# An antibody Fv against a fungal ricin B lectin domain

The target is a ricin B lectin domain-containing protein from Fibularhizoctonia psychrophila, possibly just one domain of it: MSLPSGYYLIKHQRSNKNVSRYRIEDKSLNPKRVLVLPDSTDSYDDPVWIIESSGDGNYHFTNRGGAASVINGNIYCNILRSEGNDVWQVKPGPGPNVFQITNSEGLNWSVNNTDDYSQIATSPSPDFFVITPCQE

The starting Fv: VH: DVQLKQSGSSLVQPSQSLSVTCTVSGFSLLIYALHWVRQSPGKGLEWLGVIKYNSKAIYNAAFISRLSITKDNSKSQVFFKMNSLQARDTAIYYCARLGPILGLGQSSHYWGQGTSVTVSS VL: DIQVTQTPSSLSASLGGKVTITCKTSQDVIDELAWYQHKPGKGPRLLIHYADILAPGIPSRFSGSGSGRDYSFSISNLEPEDIATYYCLQIFSKPTFGGGTKLEIK

The two are predicted to dock like this:
Amino acid sequence: MSLPSGYYLIKHQRSNKNVSRYRIEDKSLNPKRVLVLPDSTDSYDDPVWIIESSGDGNYHFTNRGGAASVINGNIYCNILRSEGNDVWQVKPGPGPNVFQITNSEGLNWSVNNTDDYSQIATSPSPDFFVITPCQE
Amino acid sequence: DVQLKQSGSSLVQPSQSLSVTCTVSGFSLLIYALHWVRQSPGKGLEWLGVIKYNSKAIYNAAFISRLSITKDNSKSQVFFKMNSLQARDTAIYYCARLGPILGLGQSSHYWGQGTSVTVSS
Amino acid sequence: DIQVTQTPSSLSASLGGKVTITCKTSQDVIDELAWYQHKPGKGPRLLIHYADILAPGIPSRFSGSGSGRDYSFSISNLEPEDIATYYCLQIFSKPTFGGGTKLEIK
């Protein structure tokens, strides 16, 4: 099953926490952490991911202009778009709109620590994310 | 390139409603929130409200009882409506994108051209 | 809601001089504070965002600083086109403008 290219929200299924960059980041152009976040109504930033299919089951995930990439075993949004591990596949998970997000090396997006503001890591073990289209 | 184009100026009778449409290009309302701000003589700049990516609106408490912000994502349009206008509501009304701040040397804040609204006394 | 107190409400300064304007917020806004220039008949012009980052095309004689609840904005080497009203804006929560500072050059 494929995702159409479009605009999406991502939550970590087990913890039910939002997955995105946080509005409070360092002011550099270094890669930005992708975190689990509490449900918050006090942010006016957009948590929306752009998920783009390149065909053949490959995807790019972009949040606030940065492409989701693996750096030292963790998920970052890379602002400067350097060469890297920014190609993803999605596999169906247990339930509607639930997916495993993986790469060609068999590393999955994984929430090892579900505390608020913990960074998404990678793992050979599956973890699951709810990916829902932004709709009116 | 990012543009915010507003509908034109109005002369409004007291107790009537103001409607302003902001049409955006160069970005998606599915990603970016759009704010409304007014500049009144002697009172300066006042934030009025915002409509977010998910079509939820948040309003300045002073205006919440008479203000409605909605949008049509497919038309890239945001609709501002304010009821029960009085002379003190005479102002220039702006739509604006006020973030996010990216630190990439790009402007993160963009403004419409403004809509001049006069409420006859 | 966050209260923003901007001081002073007006300033007079000489060409080539320096002015400083401050904004205090009722709670920490985590550098989500901007500085705007507003002139009659024109829309607001962003000068500084994220407390201390110059907007594109803004000369370096404009600067911002501060953190937490205390923010400052300065203009050095004042020029005649700097005659304007200046506002801070916090966008951490429901945006709130400061009361403004009217700058005159004598």
């Amino acid at each position: 099953m494929s995702l159409p290219s479009g605009y999406y929200l991502i939550k970590h299924q087990r913890s039910n926490k939002n997955v995105s960059r946080y509005r409070i980041e360092d002011k550099s152009l270094n890669p930005k952490r992708v975190l689990v976040l509490p449900d918050s109504t006090d942010s006016y930033d957009d948590p929306v991911w752009i998920i783009e299919s390149s065909g053949d089951g490959n995807y790019h995930f972009t949040n606030r202009g940065g492409a989701a990439s693996v750096i030292n075993g963790n998920i970052y949004c890379n602002i400067l778009r350097s060469e890297g591990n920014d190609v993803w596949q999605v596999k169906p998970g247990p339930g509607p709109n639930v997916f495993q997000i993986t790469n060609s090396e068999g590393l999955n997006w994984s929430v090892n620590n579900t505390d608020d503001y913990s960074q998404i890591a990678t793992s050979p073990s599956p973890d699951f994310f709810v990916i829902t289209p932004c709709q009116e | 390139d990012v543009q915010l184009k507003q509908s034109g100026s109005s002369l409004v009778q007291p107790s009537q409603s103001l409607s302003v449409t902001c049409t955006v290009s160069g970005f998606s309302l599915l990603i970016y929130a759009l704010h409304w701000v007014r500049q009144s003589p002697g009172k300066g700049l006042e934030w009025l409200g915002v409509i977010k990516y998910n079509s939820k609106a948040i309003y300045n408490a002073a205006f919440i009882s008479r203000l409605s912000i909605t949008k049509d994502n497919s038309k890239s349009q945001v609709f501002f409506k304010m009821n029960s206008l009085q002379a003190r509501d005479t102002a220039i009304y702006y739509c604006a994108r006020l973030g996010p701040i990216l630190g990439l040397g790009q402007s993160s804040h963009y403004w419409g051209q403004g809509t001049s609204v006069t409420v006859s006394s | 809601d966050i209260q923003v107190t901007q001081t002073p409400s007006s300033l007079s300064a000489s060409l080539g001089g320096k002015v400083t304007i401050t904004c205090k917020t009722s709670q920490d806004v985590i550098d989500e504070l901007a500085w705007y220039q507003h002139k009659p008949g024109k829309g607001p012009r962003l000068l500084i965002h994220y407390a201390d980052i110059l907007a594109p095309g803004i000369p370096s004689r404009f600067s911002g600083s501060g953190s937490g609840r205390d923010y400052s904005f300065s203009i050095s080497n004042l020029e005649p086109e700097d005659i304007a009203t200046y506002y801070c804006l916090q966008i951490f929560s429901k945006p709130t403008f400061g009361g403004g500072t009217k700058l005159e050059i004598k």

The heavy chain covers a nonpolar strand surface formed by the target's Tyr7, Leu9 and Ile50, along with neighboring Val48. The light chain meets the loop bearing Arg23, Ile24 and Lys27. Both chains reach Tyr44, in an acidic loop that includes Asp46.

Antibody residues are labelled heavy or light and numbered sequentially along each chain; unlabelled residues are the target's. Every structure and outcome here is computed, not measured. Each candidate is compared with its parent, the best design up to that point.

## Light Pro95→Trp

Light Pro95, in CDR-L3, rests against Tyr44. With tryptophan here, predicted binding is weaker, and the parent stays. The indole keeps the contact and adds a hydrogen bond to Tyr44, but light Tyr50 loses its bond to the Glu25 backbone. The bulkier ring may disturb the light chain's seating.

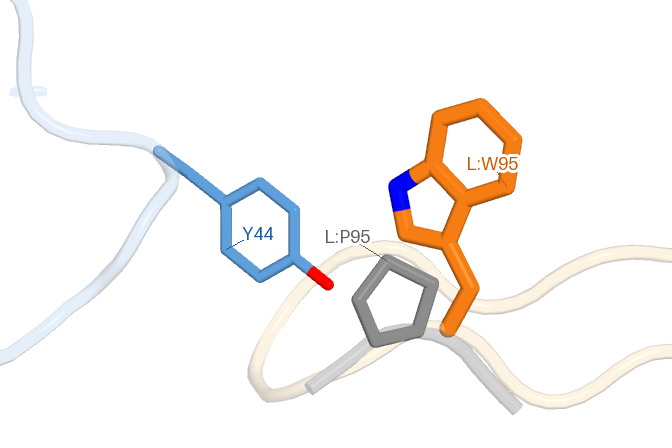
Light Pro95→Trp beside Tyr44, with the old side chain gray, the new one orange and the target blue. Each close-up shows one of several predicted models, with close polar atoms joined by dashes; the description keeps to bonds found in a majority of the models.

## Heavy Leu30→Ile, light Asp31→Glu and light Tyr50→Asn

Heavy Leu30 touches Tyr7 and Cys134. Light Asp31 pairs with Lys27, while light Tyr50 contacts that lysine and bonds to the Glu25 backbone. Predicted binding is about the same, so the parent is retained. Heavy Ile30 keeps Tyr7, light Glu31 keeps the salt bridge and light Asn50 still holds Lys27, which may explain why losing the Cys134 and Glu25 contacts is tolerated.

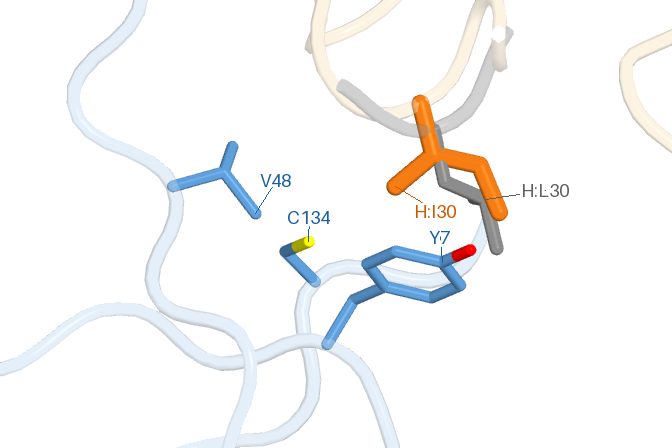
Heavy Leu30→Ile with Tyr7, Val48 and Cys134.

## Heavy Ile58→Leu

Heavy Ile58, in CDR-H2, lies against Tyr44. The modelled interaction hardly changes, and the mutation is set aside. Leucine leaves Tyr44 and only grazes Thr41 and Asp42, suggesting that the original contact is dispensable.

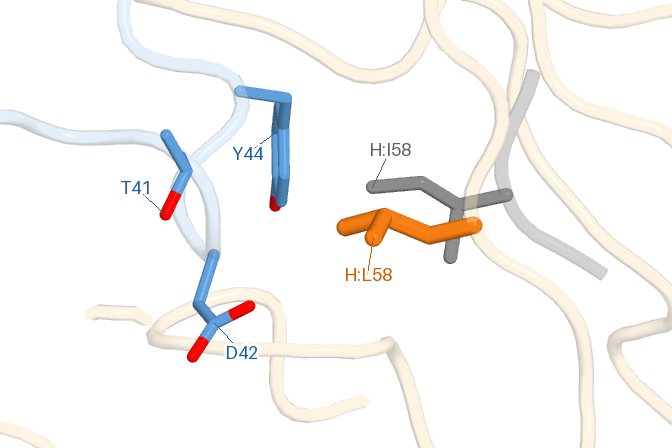
Heavy Ile58→Leu with Thr41, Asp42 and Tyr44.

## Heavy Tyr53→Leu

Heavy Tyr53, also in CDR-H2, covers Leu9, Pro47 and Val48. Its replacement is computed to be neutral and is not kept. Leucine touches Asp46 and Val48, and heavy Ile31 loses Ile50. New interactions may compensate: heavy Lys52 meets Tyr44 and pairs with Asp46, and light Ile91 makes a backbone hydrogen bond to Tyr44.

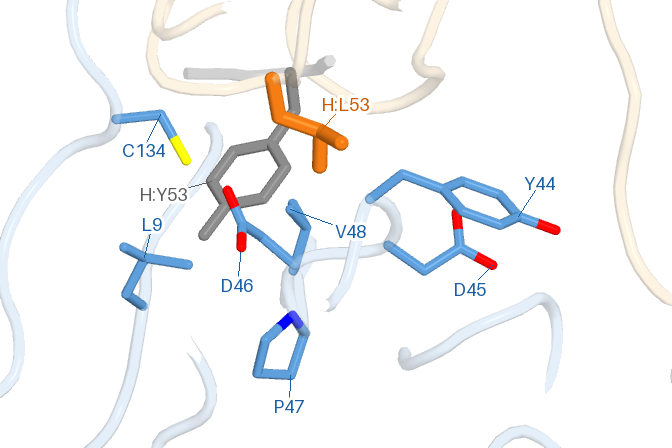
Heavy Tyr53→Leu with Leu9, Asp46, Pro47 and Val48.

## Light Ile30→His

Light Ile30, in CDR-L1, contacts Ile24. Histidine brings a large predicted gain, and this candidate becomes the parent. The imidazole still meets Ile24, now joined by light Phe92, while light Ile53 releases Lys27. A flat ring may let the light chain fit more closely around Ile24, although these modest changes do not fully explain the gain.

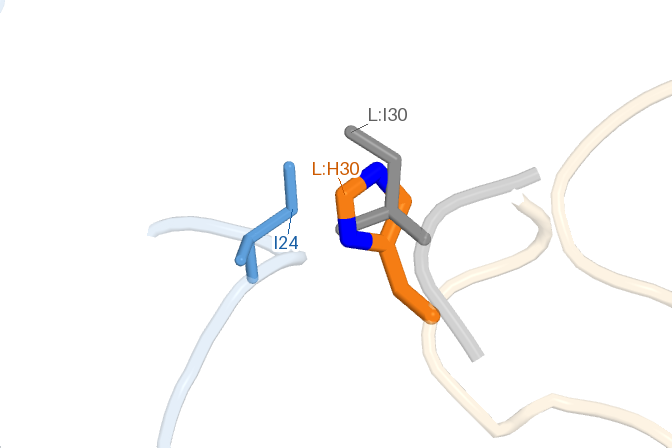
Light Ile30→His beside Ile24.

## Heavy Leu30→Ile, Leu98→Asp and Pro100→Gln

Heavy Leu30 contacts Tyr7 and Cys134; in CDR-H3, heavy Leu98 and heavy Pro100 just brush Tyr44 and Arg64, respectively. The combination is computed to be strongly unfavorable and is discarded.

The Fv moves on the target. Heavy Gln100 bonds to the Tyr44 and Asp46 backbone, but heavy Ile30 loses Tyr7, heavy Ile31 loses Ile50 and heavy Val50 loses Tyr44. Heavy Asp98 lies near Asp46, making repulsion a plausible cause, though no single mutation can be blamed.

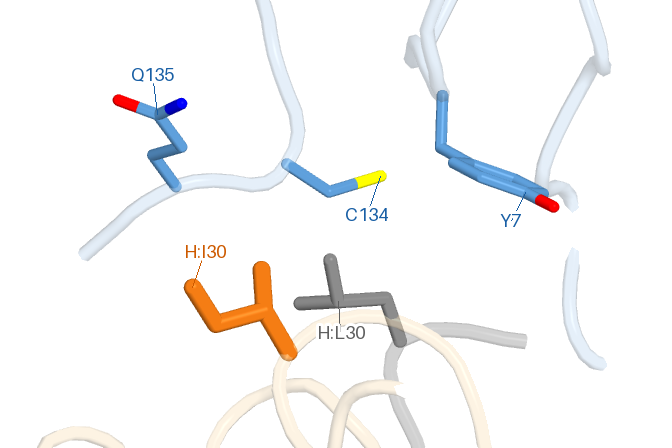
Heavy Leu30→Ile with Tyr7, Cys134 and Gln135.

## Heavy Leu104→Met

In this parent, heavy Leu104 of CDR-H3 only skims Leu29. Methionine leaves predicted binding essentially unchanged and is not adopted. It reaches both Lys27 and Leu29, but the cost of ordering a flexible side chain may offset the added contact.

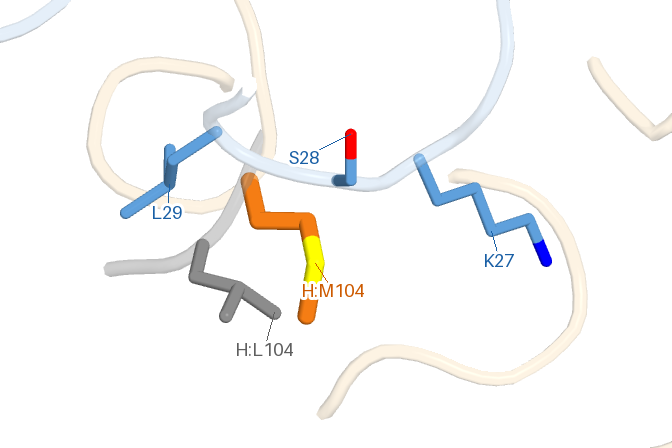
Heavy Leu104→Met with Lys27, Ser28 and Leu29.

## Heavy Ser28→Thr

Heavy Ser28, in CDR-H1, adjoins Tyr7. The candidate is about as likely to bind as its parent, by the model, and the parent stands. Threonine preserves the contact, and light Lys94 gains a backbone hydrogen bond to Tyr44. The extra methyl group seems to fit without contributing much.

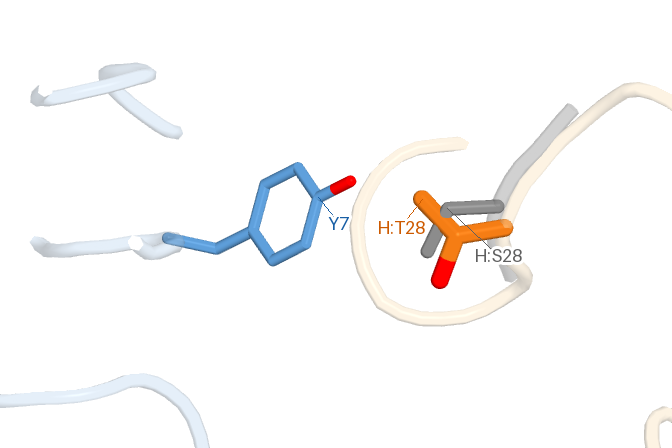
Heavy Ser28→Thr beside Tyr7.

## Heavy Tyr53→Leu, heavy Leu102→Phe and light Ala51→Lys

Heavy Tyr53 contacts Leu9 and Val48, heavy Leu102 meets Arg64, and light Ala51 lies at the fringe of Lys27. The result is a large predicted loss, so none is carried forward.

Heavy Leu53 trades Leu9 for Asp46, heavy Phe102 adds Arg23, and light Lys51 finds no lasting partner. Heavy Ile31 loses Ile50, and the salt bridge from light Asp31 to Lys27 breaks. Since heavy Leu53 alone was neutral in an earlier parent, suspicion falls on the other mutations, perhaps the positive charge introduced near Lys27.

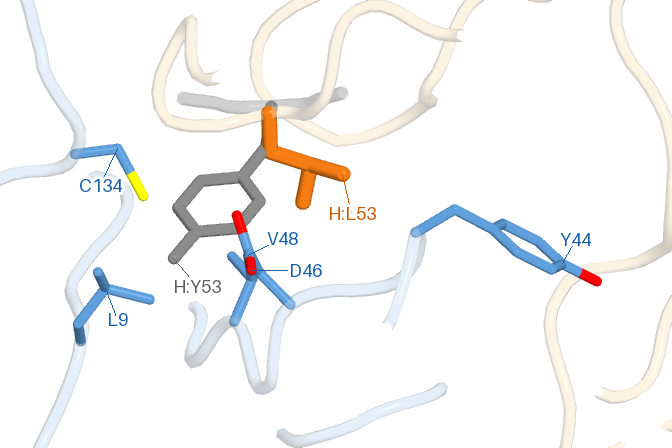
Heavy Tyr53→Leu with Leu9, Asp46 and Val48.

## Heavy Leu30→Met

Heavy Leu30 sits against Tyr7 and Cys134. Methionine yields neither a predicted gain nor a loss, and leucine remains. Both contacts persist, although heavy Lys52 loses a hydrogen bond to the Ser43 backbone. Either nonpolar side chain appears adequate.

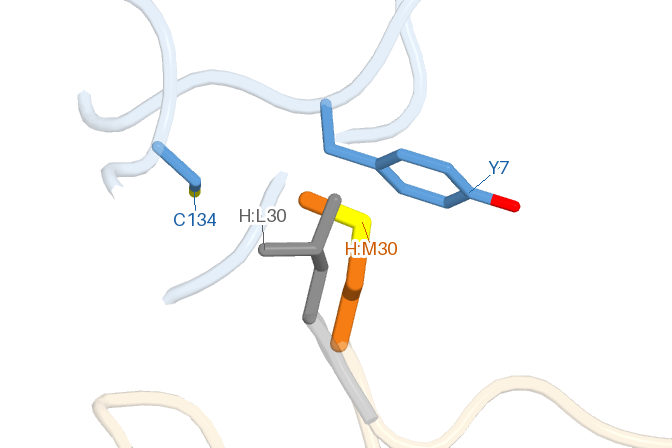
Heavy Leu30→Met with Tyr7 and Cys134.

## Heavy Leu98→Ile

Heavy Leu98 has only glancing contact with Tyr44. The modelled interaction holds level, leaving the parent in place. Isoleucine makes no consistent target contact, while heavy Ile58 settles against Tyr44. An uncharged substitute probably changes little at so marginal a position.

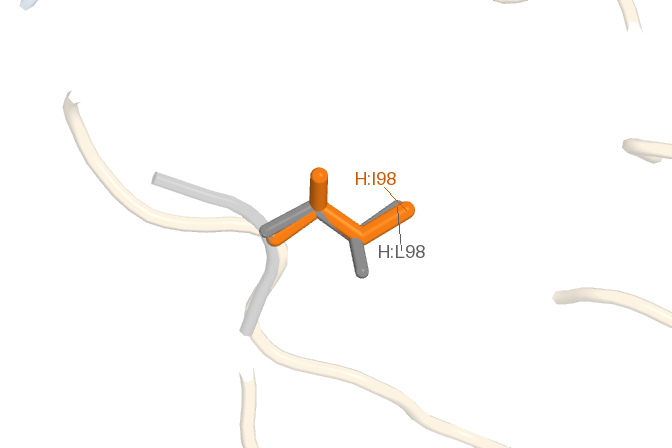
Heavy Leu98→Ile, with no target residue near enough to draw.

## Heavy Tyr53→Asp

Heavy Tyr53 lies over Leu9 and Val48. With aspartate, the modelled interaction gets much weaker, and the mutation is dropped.

The carboxylate sits near Asp46 and the Fv is displaced. Heavy Leu30 and heavy Ile31 both lose Tyr7, and the latter also loses Ile50, while new contacts form with Ser40, Cys134 and Gln135. Because leucine was tolerated, the likely problem is a negative charge on a nonpolar patch beside an acid, rather than loss of the ring.

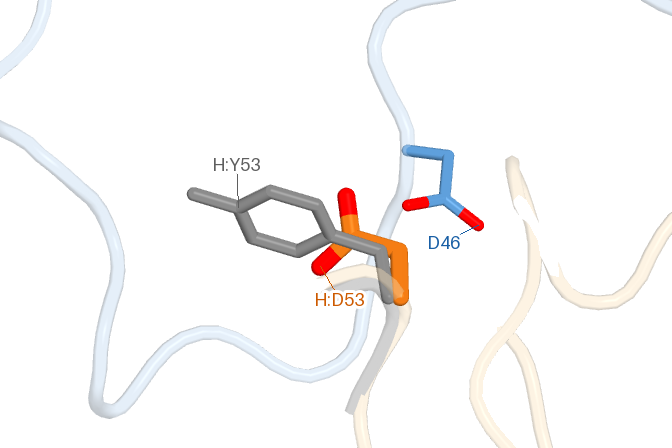
Heavy Tyr53→Asp near Asp46, with the old binder laid onto the new pose.

## Light Glu32→Leu

Light Glu32, in CDR-L1, formed a salt bridge with Arg23 at the start but only brushes it in this parent. Leucine is computed to be favorable, making this the new parent.

It lies against Arg23; heavy Leu102 and light Ile53 gain contact with Lys27, while heavy Val50 loses Tyr44. Arginine has a hydrocarbon stem, which leucine may cover more profitably than a poorly paired carboxylate can.

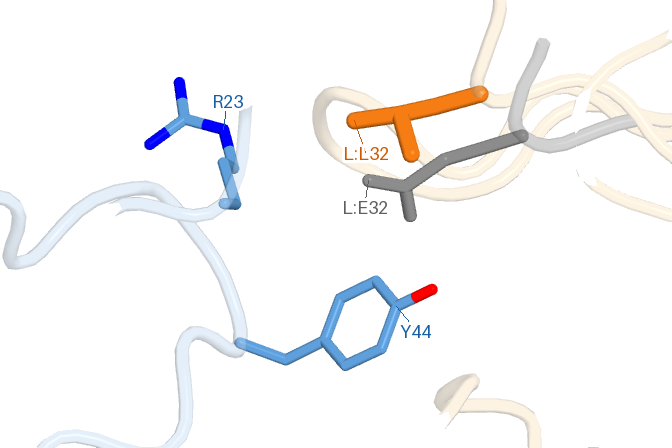
Light Glu32→Leu with Arg23 and Tyr44.

## Heavy Leu30→Val, Gly103→Leu and His109→Arg

Heavy Leu30 now touches Tyr7 and Gln135, heavy Gly103 in CDR-H3 grazes Leu29, and heavy His109 has no regular target partner. Predicted binding is stronger, and all three mutations are kept.

Heavy Val30 retains Tyr7, heavy Leu103 reaches Leu29 and Ile79, and heavy Arg109 stays unengaged. Covering this nonpolar pair is a plausible source of the gain, but no mutation is tested alone.

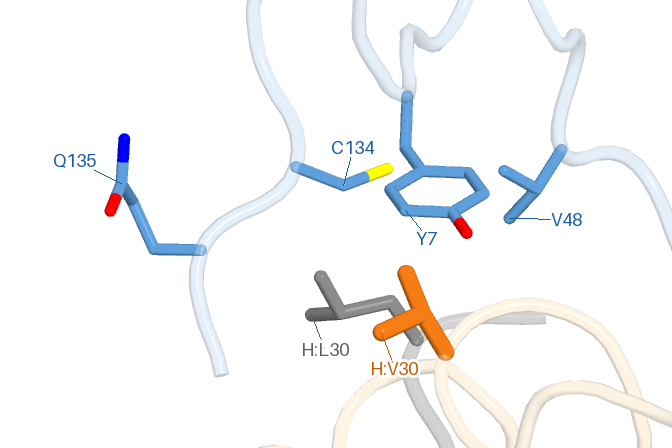
Heavy Leu30→Val with Tyr7, Val48, Cys134 and Gln135.

## The resulting design

The best design combines light His30 and Leu32 with heavy Val30, Leu103 and Arg109. Its interface is modelled with confidence, and its predicted binding is much stronger than that of the starting Fv.

Its sequences: VH: DVQLKQSGSSLVQPSQSLSVTCTVSGFSLVIYALHWVRQSPGKGLEWLGVIKYNSKAIYNAAFISRLSITKDNSKSQVFFKMNSLQARDTAIYYCARLGPILLLGQSSRYWGQGTSVTVSS VL: DIQVTQTPSSLSASLGGKVTITCKTSQDVHDLLAWYQHKPGKGPRLLIHYADILAPGIPSRFSGSGSGRDYSFSISNLEPEDIATYYCLQIFSKPTFGGGTKLEIK

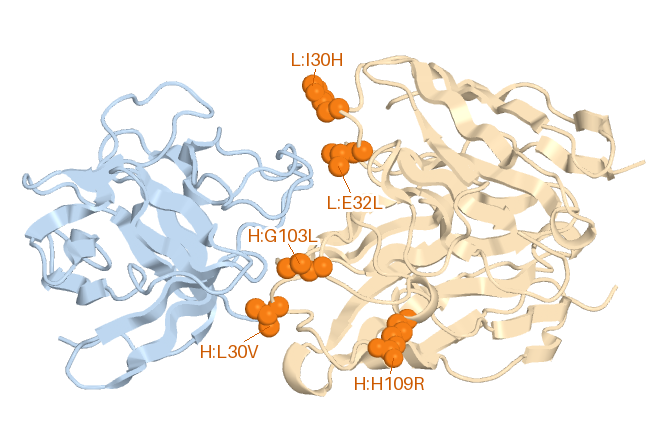
The final complex, with the target pale blue, the binder pale orange and side chains that differ from the start as orange spheres.

## What this target wants

On the heavy chain, the predictions favor nonpolar coverage: an aliphatic residue at heavy 30 against Tyr7, heavy Ile31 across Tyr7, Val48 and Ile50, and tyrosine or leucine at heavy 53 over Val48. Heavy Leu103 on Leu29 and Ile79 belongs to a favorable combination.

On the light chain, they favor His30 against Ile24 and Leu32 along Arg23, with Phe92 touching both target residues. Acidic side chains at light 31 and 52 pair with Lys27, which light Tyr50 and Ile53 also contact.

The predictions argue against acids near Asp46, clearly at heavy 53 and possibly at heavy 98, against tryptophan at light 95, and tentatively against lysine at light 51. Conservative swaps at heavy 28, 58, 98 and 104 offer no predicted gain.